# Designing a minibinder against an anti-sigma factor antagonist

The target is an anti-sigma factor antagonist from Clostridiaceae, or possibly one domain of it.

Target sequence: MIIETYIQEHIKIVKISGEVNFENYREFGEGLMRSIKGSHNILLDLEGLTYLNSMGLSCIVKAYAFVKKDKRDFKLCALKEPIKKLFTITKLDKMIALYETLEDARSAYKK

Starting binder, a helical design of 93 residues: SKKEKAAKKVTKELEKEAKKLIKKDGNPATRELVKAFVKVVKKNKKAFTEKGFKEVVMVMKSFADDDYDPDILLEYFKRLVHAIIVYGSLFDQ

In silico complex, binder last:
């Protein structure tokens, strides 16, 4: 799995590609925590994420809990249907803001 | 029965892992969070598959830390347990 970051319009976009599984979830969690440091509001772009298990899901929740404790916003976008289903069956879609597209999430941040 | 044996095994393993986490960290807030996780799991001890229980214990162990908002972690943990009970396990998602 690959984590790429860039800043656009005062938002740090964290793009995640590949699979997060039992073998690499610790590496993913560490990389994600490094990516969300700083003062920017966070947008996770999950378009490239093709597999996520409960350990990977828990890494995302830890990042959310860290960013919220730091008084910053944390949004997700572009979830593929299997990943989106994992969020809906755990009702995380009611805790964390999910958007269909990167543009929708960026628009939500402008308000 | 097999369910009763599984529930007893779940309870013993849960208590063992919780004691380790509480001993490892002297922080009262972490101890209270671990106790809250244990309560959620024990309330549902007969509903777990073996795979689902292992998932829940792994998550509990990863959350025993004071760097995060504990209310968010506890709320998520409750939602995760409910989903795992309904679906048996989320590793196959």
């Amino acid at each position: 799995m690959i984590i790429e970051t860039y800043i656009q319009e005062h938002i740090k976009i964290v793009k995640i590609s590949g699979e997060v599984n039992f073998e690499n979830y610790r590496e993913f969690g560490e990389g994600l925590m490094r990516s969300i440091k700083g003062s920017h509001n966070i947008l996770l772009d999950l378009e490239g994420l093709t597999y996520l298990n409960s350990m990977g899901l828990s890494c995302i929740v830890k990042a959310y809990a860290f960013v919220k404790k730091d008084k910053r916003d944390f949004k997700l976008c572009a979830l593929k249907e299997p990943i989106k289903k994992l969020f809906t069956i755990t009702k995380l879609d009611k805790m964390i803001a999910l958007y269909e597209t990167l543009e929708d999430a960026r628009s939500a941040y402008k308000k | 029965s097999k369910k009763e044996k599984a529930a007893k095994k779940v309870t013993k393993e849960l208590e063992k892992e919780a004691k380790k986490l509480i001993k490892k960290d002297g922080n009262p807030a972490t101890r209270e969070l671990v106790k809250a996780f244990v309560k959620v799991v024990k309330k549902n001890k007969k509903a777990f598959t073996e795979k689902g229980f292992k998932e829940v214990v792994m998550v509990m162990k990863s959350f025993a830390d004071d760097d995060y908002d504990p209310d968010i972690l506890l709320e998520y943990f409750k939602r995760l347990v409910h989903a795992i009970i309904v679906y048996g396990s989320l590793f196959d998602q």

The target site is mostly helical. One stretch presents Ser54, Ser58, Val61, Lys62 and Ala65, another presents Ile89, Thr90, Leu92 and Met95, and loops add Phe22, Tyr51, Asn53 and Lys91. The binder meets this surface with helices 3 and 4 and the loops that follow them.

All structures and effects on binding described here are computed, not measured. Each trial modifies the incumbent, the best design so far, and is compared with it. Substitutions are always in the binder, and target residues are identified as such.

## Trial 1: Met58Ala + Tyr76Trp

Problem: How does Met58Ala + Tyr76Trp affect the starting design?

Solution: It is predicted to be severely damaging and is discarded. Originally, Met58 in helix 3 rests on target Phe22 and Met55, while Tyr76 in helix 4 lies against target Leu57, Val61 and Leu92 and hydrogen-bonds to target Ser58. The variant cannot be placed reliably, so its contacts are unknown.

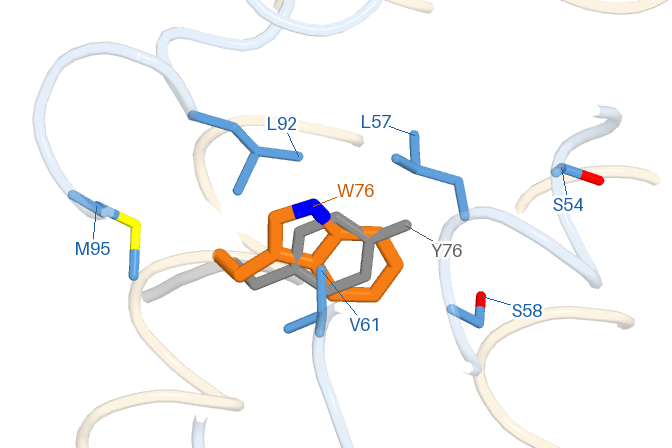
Tyr76Trp near target Ser58, Val61 and Leu92, with the old side chain gray, the new one orange and target residues blue. Each close-up shows one of several predicted models, with close polar atoms joined by dashes; some don't hold up in repeat predictions, and the text doesn't count them.

## Trial 2: Glu32Ile + Phe91Asp

Problem: What follows from Glu32Ile + Phe91Asp?

Solution: The variant is expected to be a stronger binder and becomes the incumbent. In the terminal loop, Phe91 lies against target Asn53 and Met55; Asp91 instead hydrogen-bonds to the backbone and side chain of target Ser54, plausible partners for a carboxylate. Neighboring Leu90 gains packing against target Ser54, Ile89 and Thr90. Position 32, in helix 2, makes no lasting target contact, although its contribution cannot be excluded.

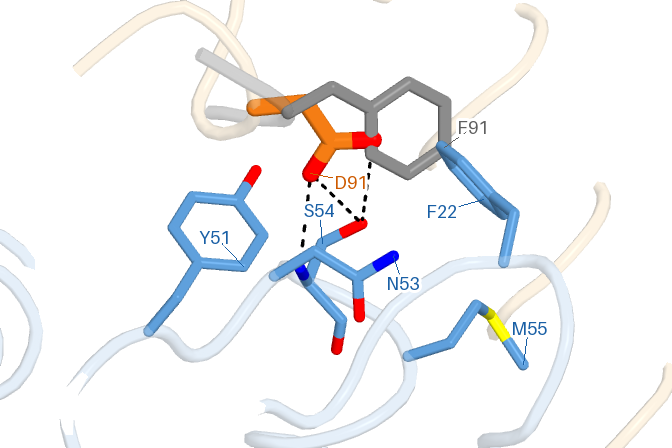
Phe91Asp with target Tyr51, Asn53, Ser54 and Met55.

## Trial 3: Phe53Tyr + Tyr87Asn

Problem: How does Phe53Tyr + Tyr87Asn fare?

Solution: The pair is predicted to be highly advantageous, and both substitutions join the incumbent. Position 53, in helix 3, stays off the interface, and Asn87 in helix 4 gives up most of the tyrosine's contact with target Ile89. Elsewhere, Ser62 gains a hydrogen bond to target Lys62, and Val59 moves from target Ser58 to Ser54. The binder may settle differently, but these contacts hardly explain so large a gain.

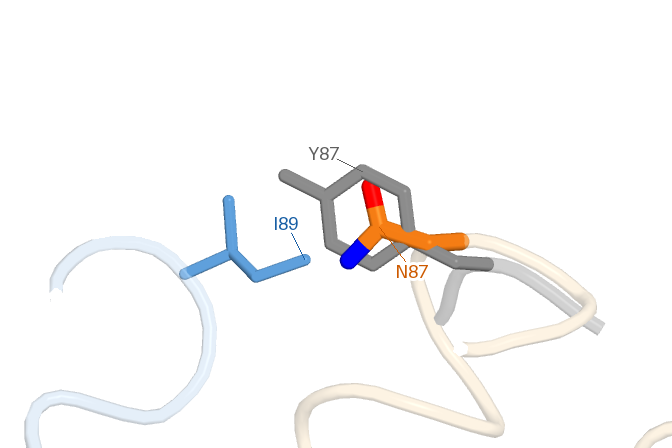
Tyr87Asn beside target Ile89.

## Trial 4: Glu75Trp + Arg79Glu

Problem: What does Glu75Trp + Arg79Glu do in helix 4?

Solution: It is predicted to be tolerated, leaving the incumbent in place. Glu75 touches target Met95, whereas Trp75 also reaches target Lys91, Leu92 and Lys94. Glu79 lacks the arginine's hydrogen bond to the target Lys91 backbone, and Leu90 loses some packing. Gains and losses may cancel.

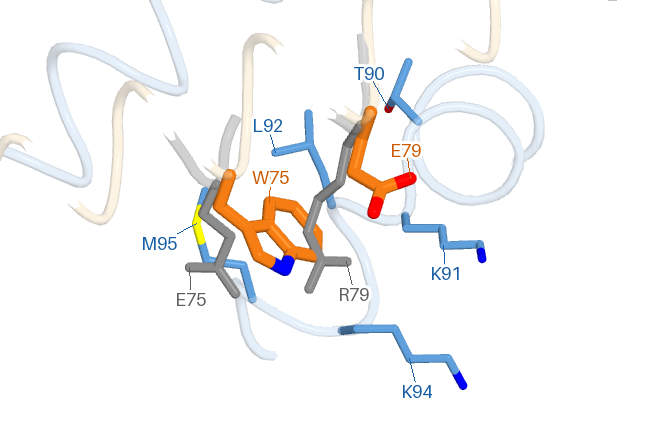
Glu75Trp + Arg79Glu with target Lys91, Lys94 and Met95.

## Trial 5: Ile72Leu + Gln93Met

Problem: What is the effect of Ile72Leu + Gln93Met?

Solution: A comparable binder is expected, and the incumbent stays. Leu72 in helix 4 keeps the isoleucine's contacts with target Tyr64 and Ala65 and adds target Met95, which Arg79 releases. Terminal Met93 retains target Ile89 and adds target Lys85. The extra nonpolar contact brings no evident benefit.

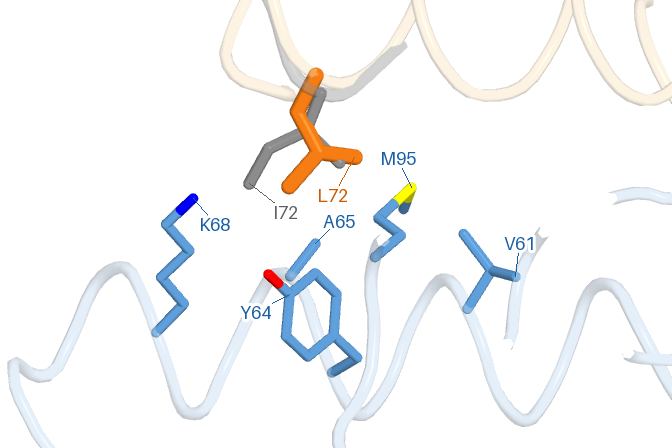
Ile72Leu with target Tyr64, Ala65 and Met95.

## Trial 6: Ile22Met + Val59Ile

Problem: How does Ile22Met + Val59Ile compare with the incumbent?

Solution: These substitutions are predicted to be tolerated, but are not adopted. Position 22, in helix 1, has no persistent target contact. Ile59 in helix 3 meets target Ser54 just as valine does, suggesting room for another carbon. A new salt bridge from Asp65 to target Lys62 yields no net gain.

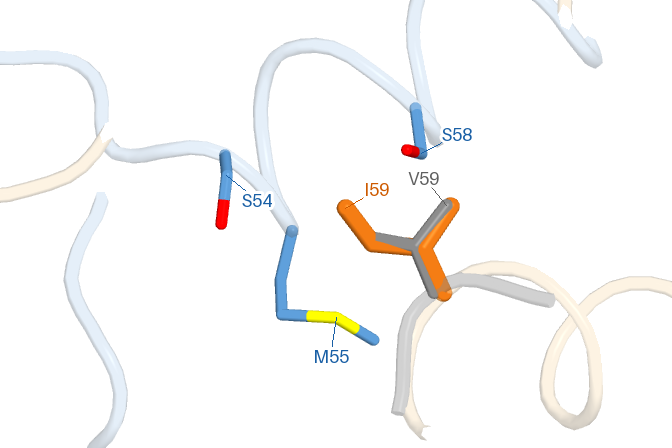
Val59Ile with target Ser54, Met55 and Ser58.

## Trial 7: Val59Ile + Glu75Ser

Problem: What happens with Val59Ile + Glu75Ser?

Solution: Predicted binding is essentially unchanged, so the incumbent remains. Ile59 again preserves the contact with target Ser54, while the short Ser75 only grazes target Met95. The glutamate's packing there therefore seems dispensable.

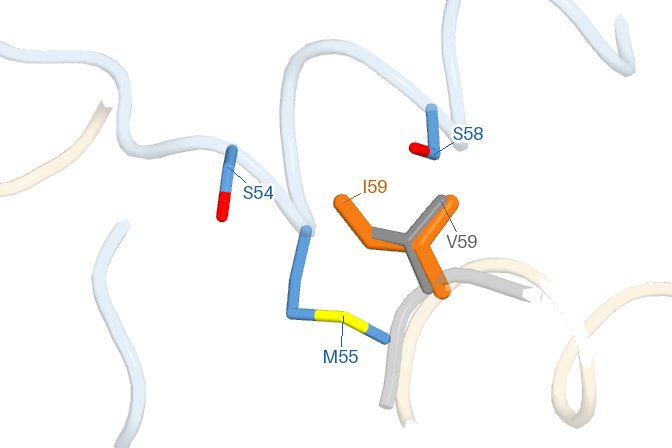
Val59Ile beside target Ser54, Met55 and Ser58.

## Trial 8: Ile72Phe + Tyr76Trp

Problem: How does the design respond to Ile72Phe + Tyr76Trp?

Solution: A much weaker binder is expected, and the pair is dropped. Phe72 adds target Val61 and Met95 to the isoleucine's contacts. Trp76 covers much the same patch as tyrosine but loses the hydrogen bond to target Ser58, and Arg79 loses its bond to target Lys91. The larger rings may disturb polar pairing along helix 4.

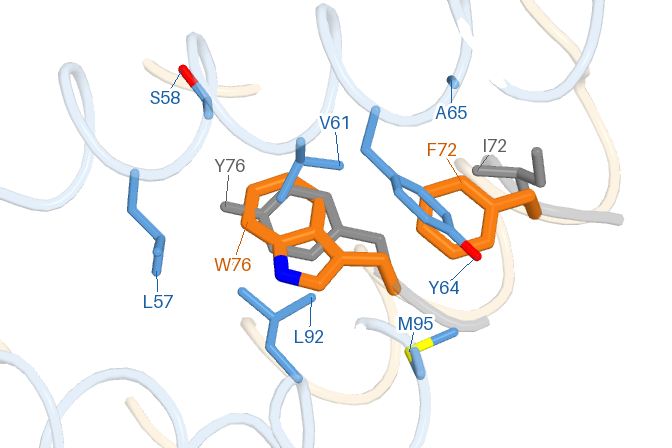
Ile72Phe + Tyr76Trp with target Ser58, Val61, Tyr64 and Met95.

## Trial 9: Asn87Gln + Gln93Asn

Problem: What comes of exchanging amides through Asn87Gln + Gln93Asn?

Solution: The exchange is predicted to be very damaging and is rejected. Either amide at position 87 merely brushes target Ile89. Asn93 abandons target Ile89 for a faint contact with target Tyr51, while binder Met58, Val59 and Leu90 all lose packing. This suggests a wider shift whose cause is unclear.

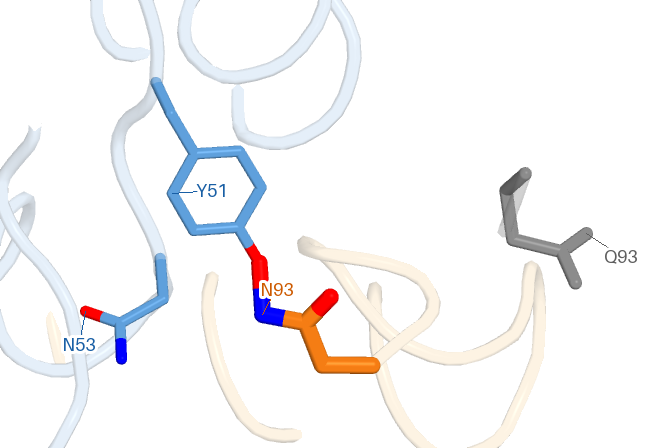
Gln93Asn near target Tyr51 and Asn53, with the old binder overlaid on the new pose.

## Trial 10: Glu55Arg + Glu75Lys

Problem: What do the charge reversals Glu55Arg + Glu75Lys produce?

Solution: The result is expected to be a far weaker binder and is not kept. In helix 3, Glu55 scarcely reaches target Ser54, whereas Arg55 leans on target Phe22. Lys75 still meets target Met95, but Ala83 and Leu90 both leave target Thr90. Added positive charge may suit this lysine-rich site poorly.

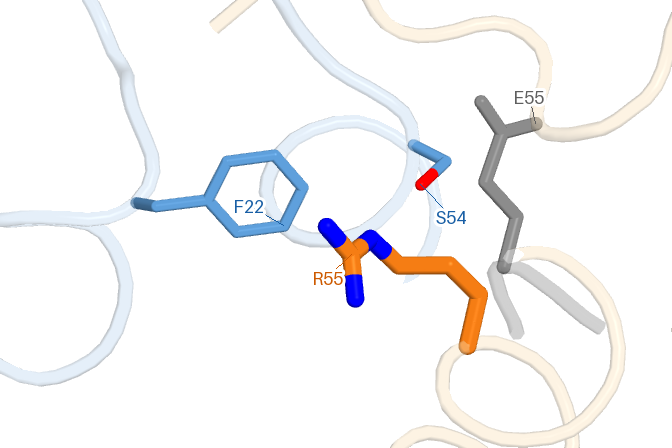
Glu55Arg with target Phe22 and Ser54.

## Trial 11: Tyr68Arg + Gln93Ala

Problem: How does Tyr68Arg + Gln93Ala perform?

Solution: It is predicted to be strongly damaging, and the incumbent stands. Tyr68, in the loop before helix 4, rests against target Lys62. Arg68 reaches more of the target, including Met33 and Phe66, but brings its positive charge close to that lysine, a likely source of repulsion. Ser62 loses a hydrogen bond to the same lysine, and Ala93 lets go of target Ile89.

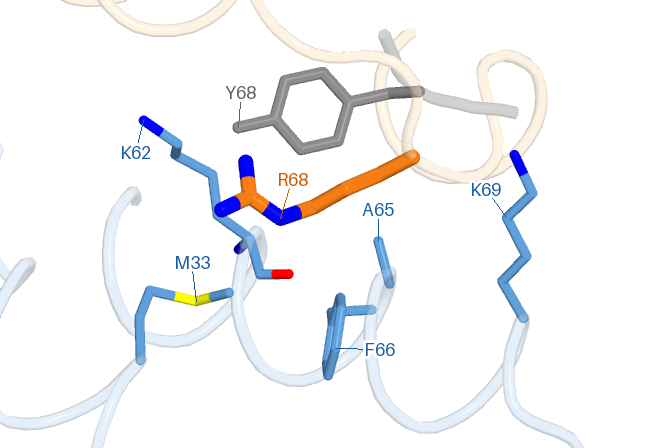
Tyr68Arg with target Met33, Lys62 and Phe66.

## Trial 12: Glu55Leu + Tyr76Met

Problem: What results from Glu55Leu + Tyr76Met?

Solution: This variant is expected to be a much weaker binder and is set aside. No dependable model of the complex emerges. Methionine lacks the hydroxyl that links Tyr76 to target Ser58, which may matter, but the substitution at position 55 could also contribute.

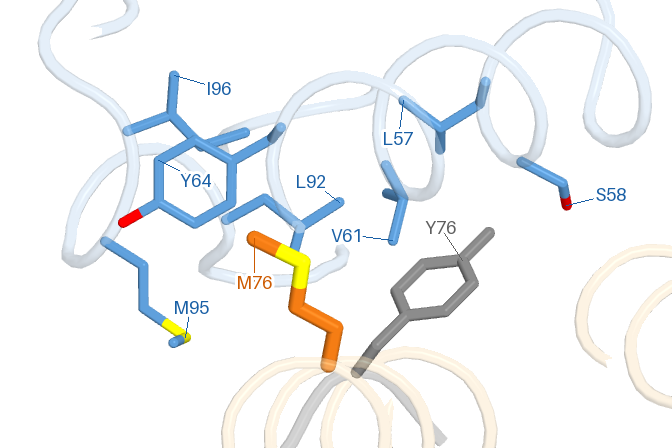
Tyr76Met with target Ser58, Val61 and Leu92.

## Trial 13: Tyr68Phe + Leu90Pro

Problem: How do the loop substitutions Tyr68Phe + Leu90Pro fare?

Solution: Together they are predicted to be damaging, and neither is retained. Phe68 holds on to target Lys62 and adds target Ala65. Where Leu90 nestles against target Ser54, Ile89 and Thr90, Pro90 only skims target Leu86 and Ile89. Proline probably lacks the reach to fill this space.

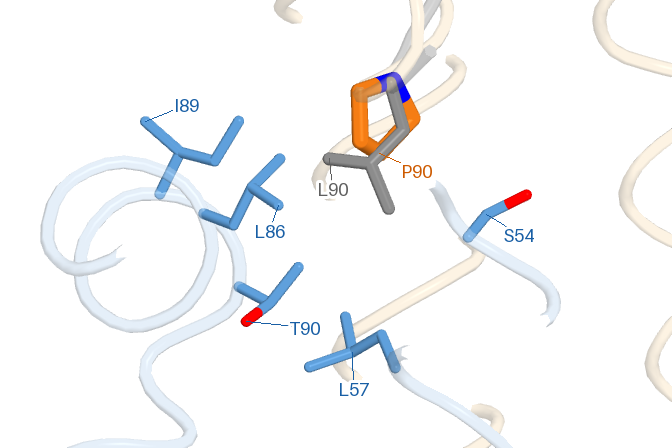
Leu90Pro with target Ser54, Leu86, Ile89 and Thr90.

## Trial 14: Glu75Gln + Tyr76Phe

Problem: What is the outcome of Glu75Gln + Tyr76Phe?

Solution: A far weaker binder is expected, so the incumbent continues. Gln75 keeps the contact with target Met95. Phe76 preserves the ring's packing but cannot hydrogen-bond to target Ser58. Since position 75 accepts tryptophan and serine in earlier pairs, the missing hydroxyl is the likelier cause.

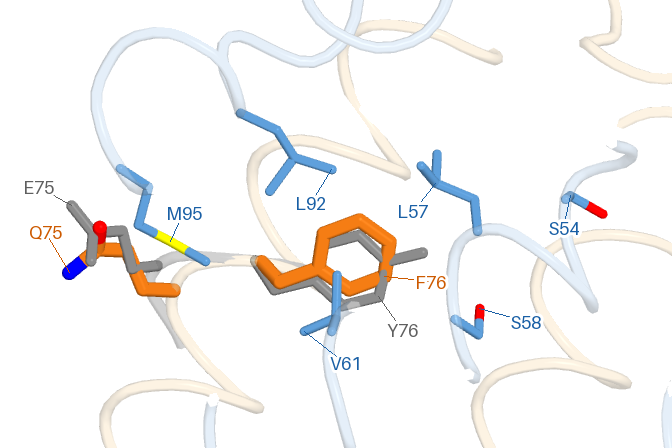
Glu75Gln + Tyr76Phe with target Ser58, Val61, Leu92 and Met95.

## Trial 15: Leu90Asp + Asp91Glu

Problem: What does Leu90Asp + Asp91Glu do in the terminal loop?

Solution: The pair is predicted to be severely damaging and is discarded. Asp90 loses the leucine's packing and hardly reaches target Ser54. Glu91 keeps none of the aspartate's contacts with target Phe22, Tyr51 and Ser54. Charge alone seems insufficient at position 91, where length may set the hydrogen-bond geometry.

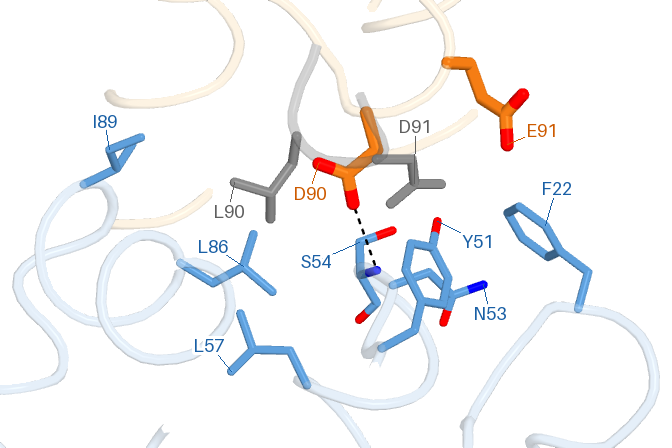
Leu90Asp + Asp91Glu with target Phe22, Tyr51, Ser54 and Ile89.

## Trial 16: Tyr76Ile + Gln93Glu

Problem: How does Tyr76Ile + Gln93Glu compare?

Solution: The variant is expected to be a weaker binder and is passed over. Ile76 touches target Val61, Leu92 and Met95 but forfeits the bond to target Ser58, and Glu93 detaches from target Ile89. Nonpolar packing apparently replaces only part of the tyrosine's role. The contacts do not explain why the loss is smaller than with Glu75Gln + Tyr76Phe.

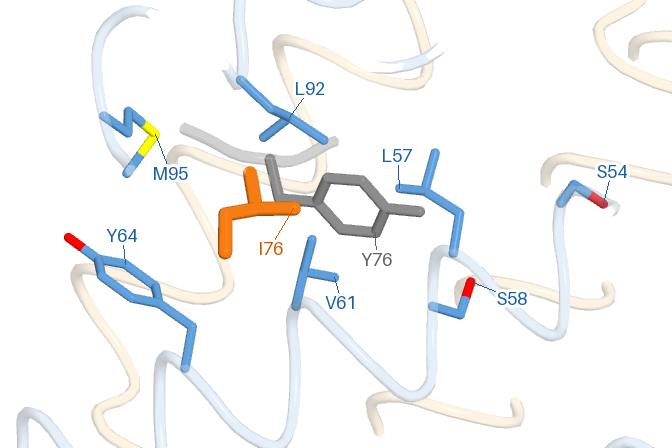
Tyr76Ile with target Ser58, Val61, Leu92 and Met95.

## Trial 17: Val59Ala + Tyr68Ser

Problem: What follows from the smaller side chains of Val59Ala + Tyr68Ser?

Solution: They are predicted to be highly damaging and are not carried forward. Ala59 loses the valine's packing against target Ser54. Ser68 hydrogen-bonds to the target backbone at Lys62 and Phe66, but offers no ring to lie along that lysine. The new polar contacts seemingly fail to compensate for the lost bulk.

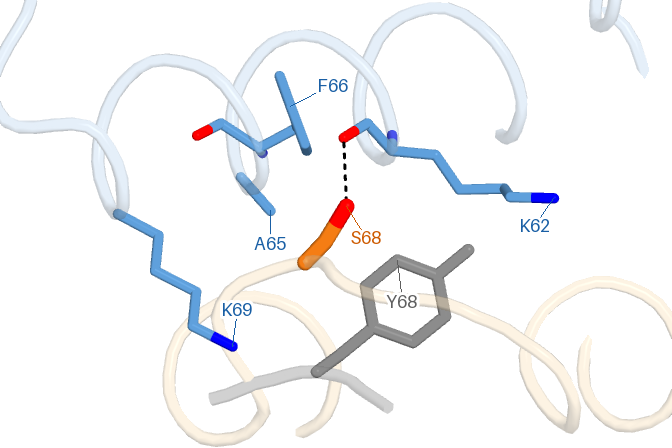
Tyr68Ser with target Lys62, Ala65 and Phe66.

## Trial 18: Ile72Trp + Asp91His

Problem: What happens with Ile72Trp + Asp91His?

Solution: The design is expected to be a much weaker binder, and the incumbent holds. Trp72 trades target Tyr64 for target Val61 and Met95. His91 rests on target Asn53 without the aspartate's hydrogen bonds to target Tyr51 and Ser54. Those lost bonds, crowding at position 72, or both could be responsible.

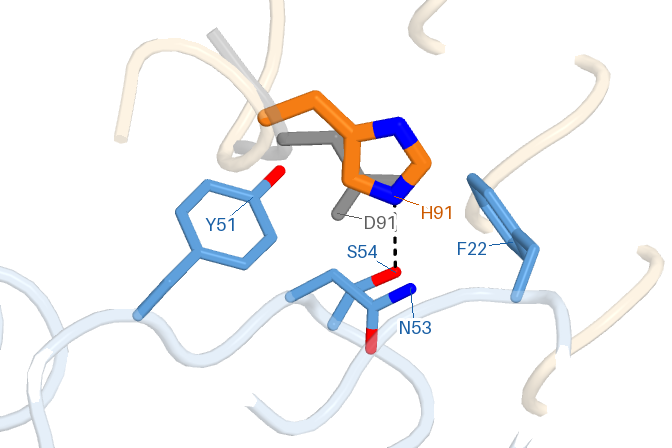
Asp91His with target Tyr51, Asn53 and Ser54.

## Trial 19: Arg79Lys + Gln93Thr

Problem: What is the effect of Arg79Lys + Gln93Thr?

Solution: The pair is predicted to be tolerated, without displacing the incumbent. Lys79 lies against target Lys91 and Met95 as arginine does, but lacks its hydrogen bond to the target backbone. Thr93 loses target Ile89. Neither lost interaction appears essential.

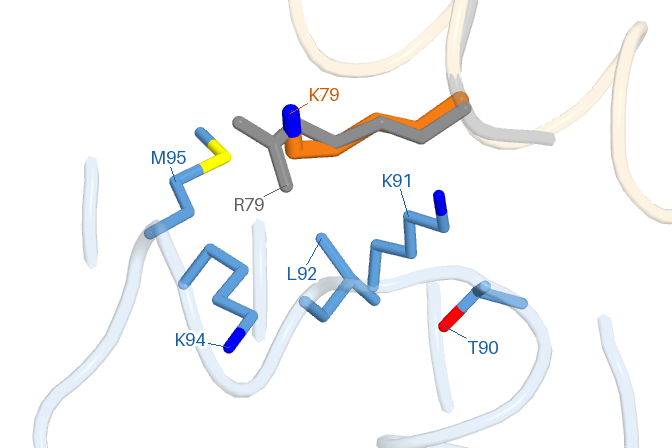
Arg79Lys with target Lys91 and Met95.

## The resulting design

The best design overall comes from trial 3 and carries Glu32Ile + Phe53Tyr + Tyr87Asn + Phe91Asp. It is expected to be a far stronger binder than the starting design, and its interface is modelled with confidence.

Final sequence: SKKEKAAKKVTKELEKEAKKLIKKDGNPATRILVKAFVKVVKKNKKAFTEKGYKEVVMVMKSFADDDYDPDILLEYFKRLVHAIIVNGSLDDQ

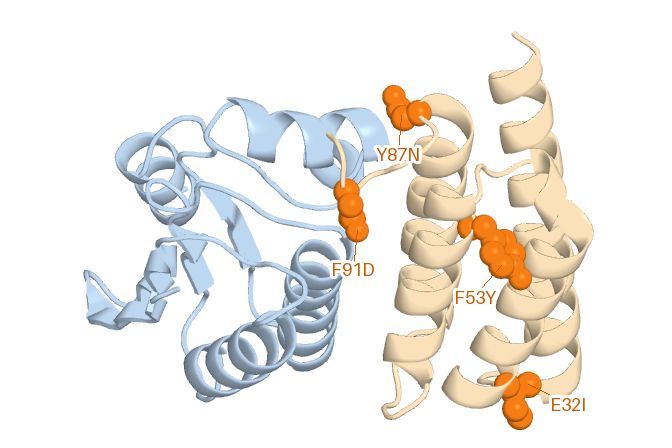
The whole final complex, with the target pale blue, the binder pale orange and side chains that differ from the start as orange spheres.

## What this target wants from a binder

Because every trial pairs substitutions, individual roles are inferred. The predictions favor tyrosine at binder position 76, with its ring against target Val61 and Leu92 and its hydroxyl bonded to target Ser58. In the terminal loop, they favor a nonpolar Leu90 against target Ile89 and Thr90, and a short, hydrogen-bonding Asp91 at target Ser54.

Around these anchors, the favored designs keep Met58 against target Phe22 and Met55, valine or isoleucine at 59, tyrosine at 68 beside target Lys62, and isoleucine or leucine at 72. Binder Tyr53 and Asn87 are favored together despite little direct contact. Positions 75, 79 and 93 accept some variation.

The predictions argue against replacing Tyr76, Leu90 or Asp91, placing large rings at 72, shrinking 59 and 68 together, swapping the amides at 87 and 93, or adding positive charge near this lysine-rich surface.